Biochemist: The target is a DUF4327 domain-containing protein from Cyanophyceae: MISTASSKRYSLKSIQEEAHSLVEIGLITVDQPLRILFEYMPAKQWHRIEWELEKNDFLLRDRIIDLIGKLEWEDD

The starting antibody Fv, numbered sequentially along each chain, is: VH: QVQLQQSGPRLVRPSQTLSLTCAISGDSISSDRQVWSWIRQSPSRGLEWLGRTIYFYGRRDDYAVSVKSRITVNPDTSRNQFTLQLNSVTPEDTALYYCARRSVVNIKVKERSEYWGQGTLVTVSS VL: QSALTQPASVSGSPGQSITISCTGTSSDVGDLEYVSWYQQHPDKAPKVLLYEVSKRPSGVSSRFSGSKSGNTASLTISGLQAEDQADYHCSSPADPNTFVFGGGTKLTVL

Co-folded model of the target and the binder:
């Protein structure tokens, strides 16, 4: 099946949503470092993801809970 | 609609391999971000998650520690089904076995969608 | 036995509210941030009522609500109806990369 959605553009919110999904299905845990995300996310997107994290004062050694514990839901 | 139809034997002898099949209609076993699981239920242990396969950043399989040495969950894309294989069964493996499919929740899919097969009662006895 | 402990049974009268608890007994299940609740009627497969503590899928009555405090999650059923008589199970991700179910709670509507 091919997704009809456009290529995902990584923002802090989208990185948080992907991390949340990975925890929700049990592939990662909240205590793991943010660098664990690169085990899953495409290699060609790593520079964008690092830039978004750095721009928002996240370090790759920070824990997943530090990233997703600030996630706020929006109704669109 | 997504439907899960189970098949397999109802009686298995101790030390043999239990094999169950879950056939899928209304979706593809290779669909991204769908979790394909096996769960069993017995009076003594209640519901027991056994394992799953998922296509989410590639294929991943995970199994419960209690059965990890004996279990395999295999997708079969050509038949649009997935199987449970549990080796070296004992009477303690007697249970009602379910397959299940659920969605991964994300920003586009904010609601969890979950479907279960009808259940297959398997007795392990001499 | 299970890393999630539920009371074996609870009971209530029609129209009342009841609460079913699910307590983590192991560090493997943490603070239950991703607990789910299932309803199971006799001879039927479980049906998801809540996920991520308190989120409700479409088609599930708003009479079902969830909360957590520390390592204990709660399912609350308000306006209890005869049809609510069933088994209720909680579940949670568990380390490493697995899931566990609670032992289940039989709800009797008197």
């Amino acid at each position: 099946m091919i997704s009809t959605a456009s290529s995902k553009r990584y923002s802090l919110k989208s990185i948080q949503e992907e991390a949340h999904s990975l925890v929700e299905i049990g592939l990662i845990t909240v205590d793991q470092p943010l660098r664990i995300l690169f085990e899953y996310m495409p290699a060609k997107q790593w520079h964008r993801i690092e830039w978004e994290l750095e721009k928002n004062d996240f370090l790759l050694r920070d824990r997943i809970i530090d990233l997703i514990g600030k996630l706020e839901w929006e109704d669109d | 609609q997504v439907q899960l139809q189970q098949s397999g034997p109802r009686l298995v002898r101790p030390s043999q391999t239990l094999s169950l099949t879950c056939a899928i209609s209304g979706d593809s076993i290779s669909s991204d971000r769908q979790v394909w699981s096996w769960i069993r239920q017995s009076p003594s242990r209640g519901l027991e998650w056994l394992g799953r396969t998922i296509y989410f950043y590639g294929r991943r399989d995970d199994y419960a520690v209690s059965v990890k040495s004996r279990i395999t969950v295999n997708p079969d894309t050509s038949r649009n089904q997935f199987t449970l294989q549990l080796n070296s069964v004992t009477p303690e493996d007697t249970a009602l076995y379910y397959c299940a499919r659920r969605s991964v929740v994300n920003i586009k899919v904010k609601e969890r969608s979950e479907y279960w097969g009808q259940g297959t009662l398997v007795t392990v006895s001499s | 036995q299970s890393a999630l402990t539920q009371p074996a049974s609870v009971s209530g009268s029609p129209g009342q509210s009841i609460t079913i608890s699910c307590t983590g007994t192991s560090s493997d299940v943490g603070d239950l941030e991703y607990v789910s609740w299932y309803q199971q009627h006799p001879d039927k497969a479980p049906k998801v009522l809540l996920y991520e503590v308190s989120k409700r899928p479409s088609g599930v009555s708003s009479r079902f609500s969830g909360s957590k405090s520390g390592n204990t999650a709660s399912l609350t059923i308000s306006g209890l109806q005869a049809e609510d008589q069933a088994d209720y199970h909680c579940s949670s991700p568990a380390d490493p990369n697995t899931f566990v179910f609670g032992g289940g709670t039989k709800l009797t509507v008197l």

Structural biologist: Every structure and binding outcome here is predicted, and none is measured.

Biochemist: What does leucine in place of heavy Arg102, in CDR-H3, do?

Structural biologist: The predicted effect is negative, so the starting design remains the baseline. Neither version docks reliably enough to show why.

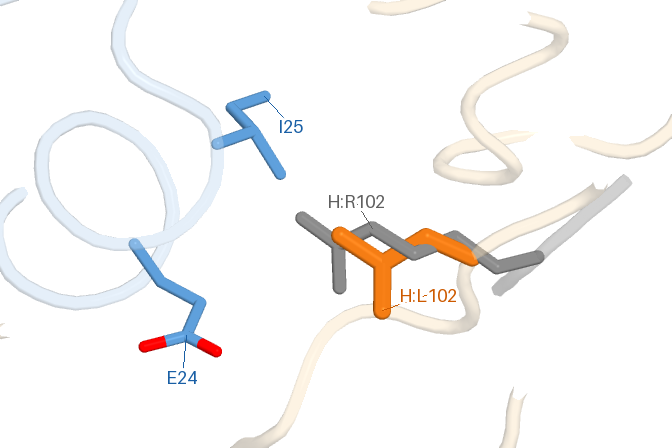
Leucine (orange) in place of heavy Arg102 (gray), with target Glu24 and Ile25 (blue). In every panel, a dashed line is a polar contact in that particular model; a bond that most other predictions lack is treated as absent in the text.

Biochemist: And leucine in place of heavy Phe56, in CDR-H2?

Structural biologist: Computed binding is about level, and phenylalanine stays. The antibody's placement is still too uncertain to interpret.

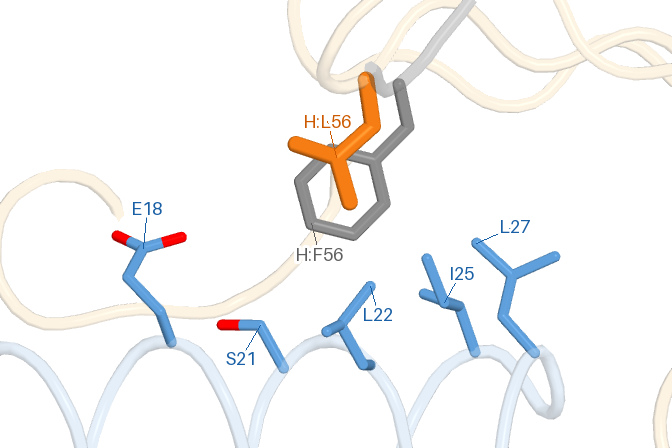
Leucine in place of heavy Phe56, with target Glu18, Leu22 and Ile25.

Biochemist: Asparagine in place of light Asp95, in CDR-L3?

Structural biologist: That is expected to help, and it joins the baseline. A credible pose emerges, with asparagine grazing target Thr29. Removing a negative charge may suit the area around target Asp31.

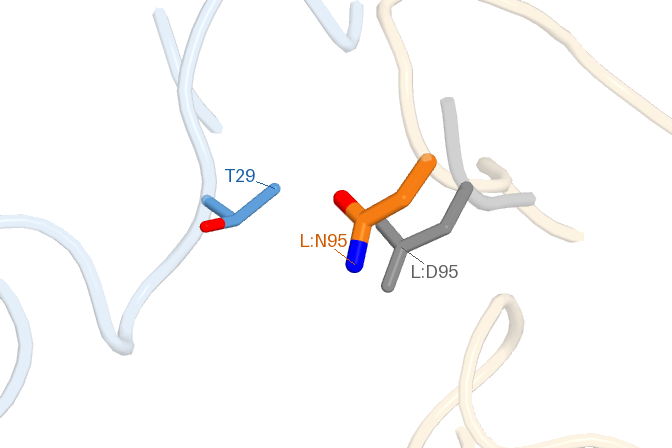
Asparagine in place of light Asp95, with target Thr29.

Biochemist: What about tyrosine in place of light Asp31, in CDR-L1?

Structural biologist: The predicted effect is neutral, so aspartate remains. Neither side chain consistently reaches the target.

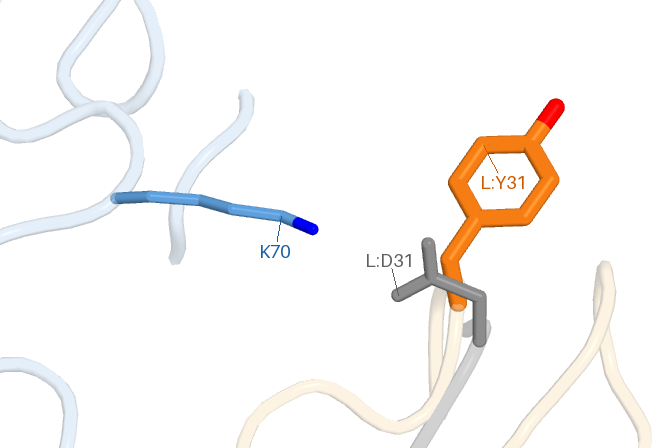
Tyrosine in place of light Asp31, with target Lys70.

Biochemist: Valine in place of heavy Ile54, in CDR-H2?

Structural biologist: Computed binding goes up, and valine is kept. Isoleucine only brushes target Ile25, whereas the smaller valine rests against it. The antibody seems to resettle: heavy Val104 meets target Glu24, and light Glu33 and Tyr34 meet target Val30, while heavy Phe56 leaves target Ser21 and heavy Tyr57 leaves target Tyr40.

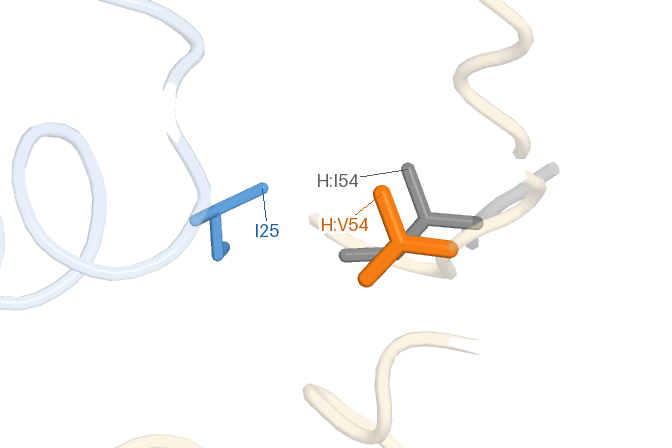
Valine in place of heavy Ile54, with target Ile25.

Biochemist: How does a round with glutamate in place of heavy Gly58 and tryptophan in place of light Phe99 fare?

Structural biologist: It is expected to enhance affinity greatly, and both changes carry forward. Heavy position 58, in CDR-H2, has no stable contact either way. In CDR-L3, phenylalanine lies against target Ile25 and Gly26, tryptophan against Gly26 alone, and light Asn95 now settles onto target Thr29. A broad ring may suit the exposed backbone at a glycine, but neither change can be credited separately.

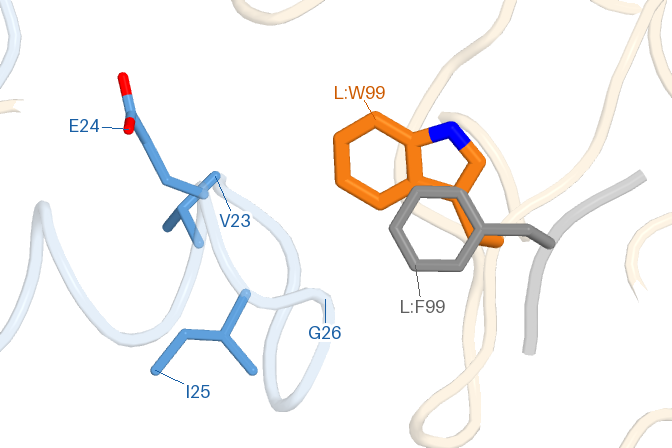
Tryptophan in place of light Phe99, with target Ile25 and Gly26.

Biochemist: Methionine in place of light Tyr34, with tyrosine in place of light Trp99?

Structural biologist: The pair is comparable by the score and is not adopted. In CDR-L1, Tyr34 hydrogen-bonds to target His20 and contacts it along with Val23, Val30 and Ile68; methionine touches only target Val23 and Glu24. Light Tyr99 loses target Gly26, and heavy Val105 loses its backbone hydrogen bond to target His20. The contacts don't explain why this costs so little.

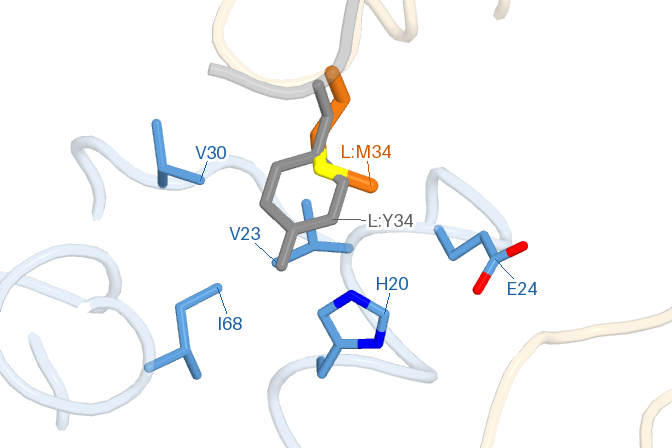
Methionine in place of light Tyr34, with target His20, Val23 and Glu24.

Biochemist: Leucine in place of heavy Val54?

Structural biologist: Computed binding goes down sharply. Leucine still meets target Ile25, but heavy Phe56 leaves target Glu18, light Tyr34 leaves target Val30, and heavy Val105 loses its bond to target His20. A new salt bridge from heavy Lys110 to target Asp76 doesn't compensate. The longer side chain probably displaces nearby loops.

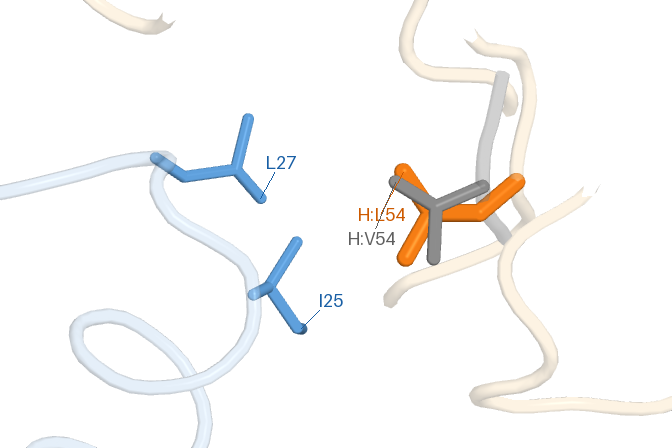
Leucine in place of heavy Val54, with target Ile25 and Leu27.

Biochemist: What follows from tyrosine in place of light Pro93, in CDR-L3?

Structural biologist: Expected affinity hardly moves, so proline stays. It skims target Val23, Gly26 and Thr29, while tyrosine presses against the first two. Losing the bond from heavy Val105 to target His20 may offset that gain.

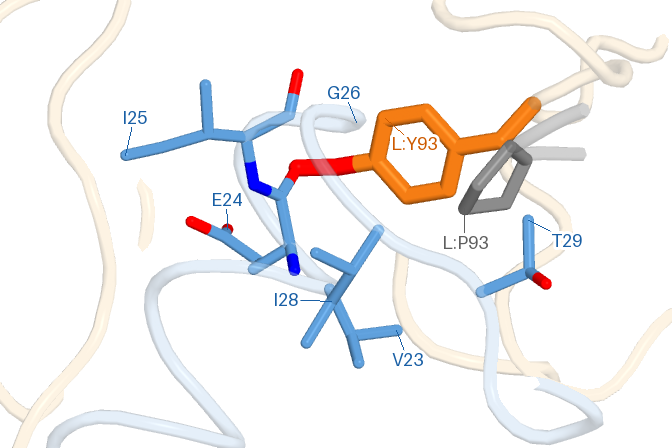
Tyrosine in place of light Pro93, with target Val23, Gly26 and Thr29.

Biochemist: Histidine in place of heavy Tyr57 and lysine in place of heavy Arg60, both in CDR-H2?

Structural biologist: Together they are expected to hurt. Histidine retains hydrogen bonds to target Tyr10 and Glu18 and contact with Pro42, but loses the packing against Glu18. Lysine still lies along target Leu27 and Tyr40, without arginine's hydrogen bond to the Tyr40 backbone. Either loss could matter.

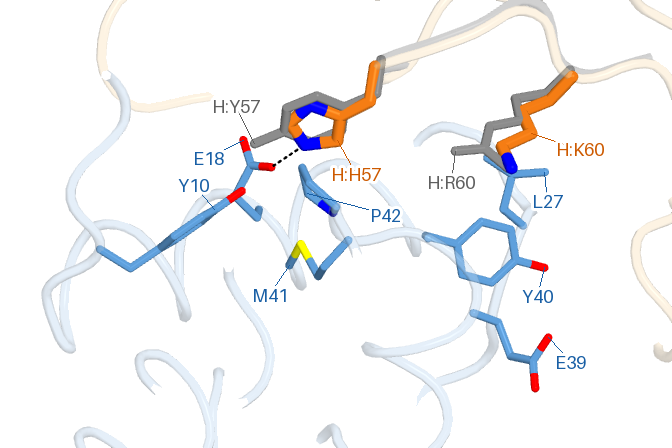
Histidine in place of heavy Tyr57 and lysine in place of heavy Arg60, with target Tyr10, Glu18 and Tyr40.

Biochemist: Phenylalanine in place of heavy Asn106, in CDR-H3?

Structural biologist: That is inferior by the score. Asparagine has no lasting contact and the ring reaches target Glu17, though a hydrophobic group may be a poor neighbour for that carboxylate.

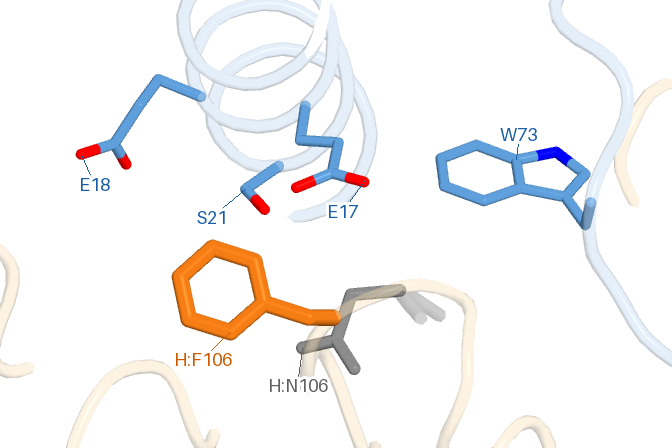
Phenylalanine in place of heavy Asn106, with target Glu17 and Trp73.

Biochemist: Suppose leucine in place of heavy Phe56 comes with phenylalanine in place of light Tyr34?

Structural biologist: The predicted effect is strongly negative. Heavy Phe56 spans target Glu18, Leu22, Ile25 and Tyr40; leucine reaches only Leu22. Light Phe34, lacking the hydroxyl, cannot hydrogen-bond to target His20 and trades target Val30 for Glu24. Heavy Val105 also loses its bond to that histidine. Blame can't be divided, since the earlier round with this leucine alone had no dependable pose.

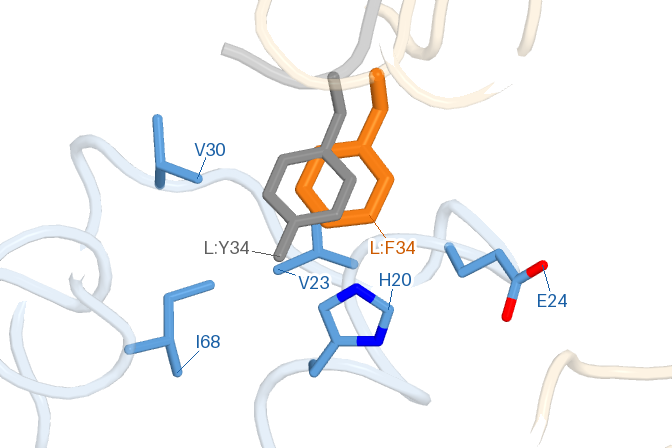
Phenylalanine in place of light Tyr34, with target His20, Glu24 and Val30.

Biochemist: Threonine in place of heavy Asn106?

Structural biologist: Computed binding holds about steady, and the baseline stands. Unlike asparagine, threonine grazes target Ser21 and Trp73. The bond from heavy Val105 to target His20 disappears again, so its loss alone seems unable to explain the large drops.

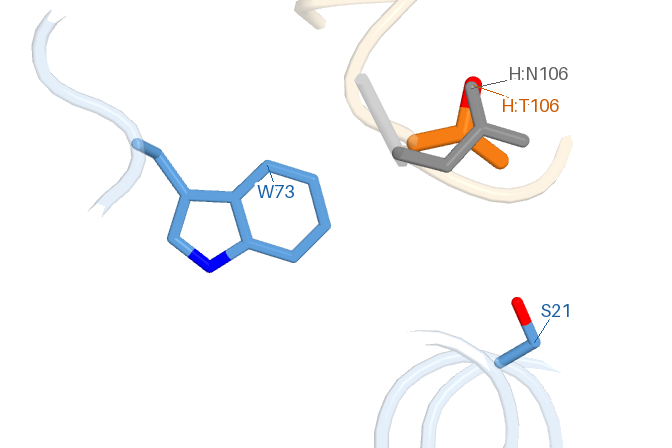
Threonine in place of heavy Asn106, with target Ser21 and Trp73.

Biochemist: And tryptophan in place of heavy Phe56?

Structural biologist: It is expected to reduce affinity substantially. Tryptophan keeps phenylalanine's partners, adds target Ser21 and Leu27, and hydrogen-bonds to target Glu18. Heavy Arg60, Arg102 and Val105 gain polar contacts too. However, heavy Val54 leaves target Ile25, and heavy Tyr57 loses both its bond and its packing with target Glu18. The bigger ring may crowd out more valuable interactions.

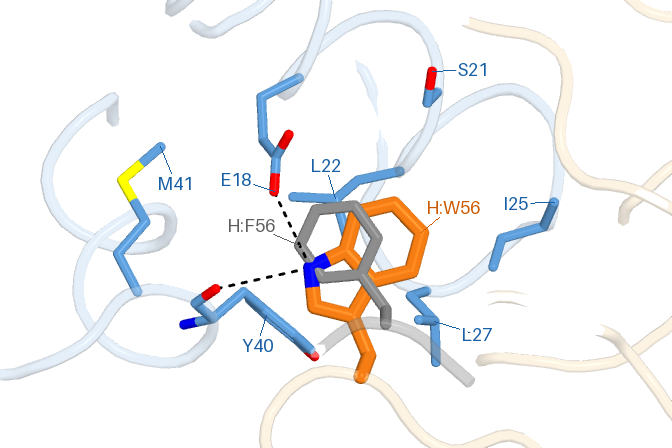
Tryptophan in place of heavy Phe56, with target Glu18, Leu22, Ile25 and Tyr40.

Biochemist: Tyrosine in place of heavy Arg102?

Structural biologist: By the score it is roughly a tie, so arginine stays. Arginine hydrogen-bonds to the backbone of target Glu24 and Ile25; tyrosine keeps the Glu24 bond and leans on that residue. Leucine's side chain offers no such bond, which might explain its earlier result.

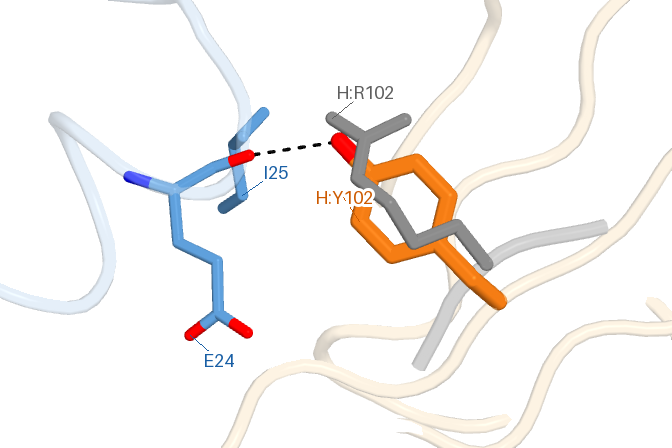
Tyrosine in place of heavy Arg102, with target Glu24 and Ile25.

Biochemist: Histidine in place of heavy Lys110, in CDR-H3?

Structural biologist: Little effect is predicted, and lysine is retained. Its salt bridge to target Asp75 goes unreplaced, suggesting that this pairing contributes little.

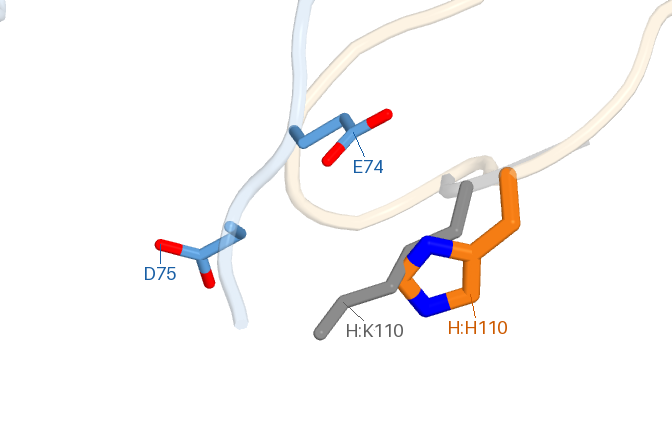
Histidine in place of heavy Lys110, with target Glu74 and Asp75.

Biochemist: What about isoleucine in place of heavy Val54?

Structural biologist: This reversal is expected to hurt badly. Contact with target Ile25 persists, but heavy Phe56 and Tyr57 stop packing against target Glu18, and heavy Val105 loses its bond to target His20. As with leucine, one extra carbon appears to disturb the neighbours.

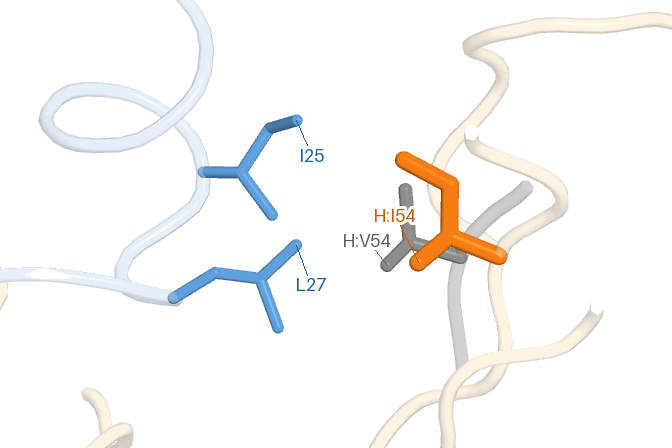
Isoleucine in place of heavy Val54, with target Ile25 and Leu27.

Biochemist: Which design is best overall?

Structural biologist: The one carrying heavy Val54 and Glu58 with light Asn95 and Trp99. It is far superior to the start by the score, with a moderately confident predicted interface: VH: QVQLQQSGPRLVRPSQTLSLTCAISGDSISSDRQVWSWIRQSPSRGLEWLGRTVYFYERRDDYAVSVKSRITVNPDTSRNQFTLQLNSVTPEDTALYYCARRSVVNIKVKERSEYWGQGTLVTVSS VL: QSALTQPASVSGSPGQSITISCTGTSSDVGDLEYVSWYQQHPDKAPKVLLYEVSKRPSGVSSRFSGSKSGNTASLTISGLQAEDQADYHCSSPANPNTWVFGGGTKLTVL

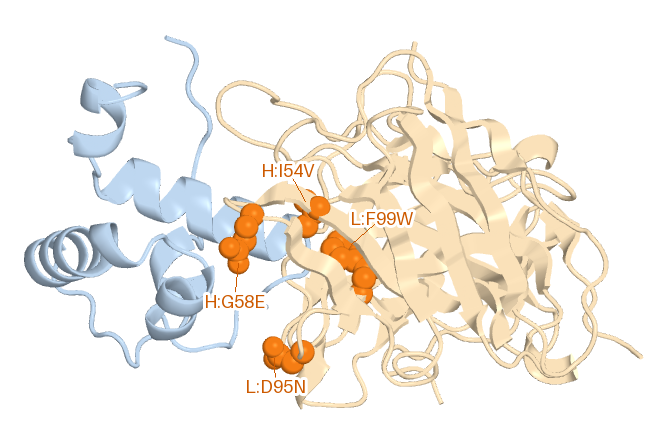
The final complex, with the target pale blue, the antibody pale orange and side chains differing from the start as orange spheres.

Biochemist: So what does this target want from a binder?

Structural biologist: The predictions favor a closely fitted CDR-H2 over target Glu18, Leu22, Ile25 and Tyr40: compact valine at heavy 54, phenylalanine at 56 and, judged only as a pair, tyrosine at 57 and arginine at 60. In CDR-H3, heavy Val104 and Val105 cover target Glu24, and heavy 102 seems to need a hydrogen-bond donor.

On the light chain, they favor neutral asparagine at 95, bonding to target Thr29 and Asp31. Light Tyr34 covers target His20 and Val23, and light Trp99 covers target Gly26, though methionine and tyrosine together are tolerated there. They argue against extra bulk at heavy 54 or 56 and phenylalanine at heavy 106, even when it adds contacts.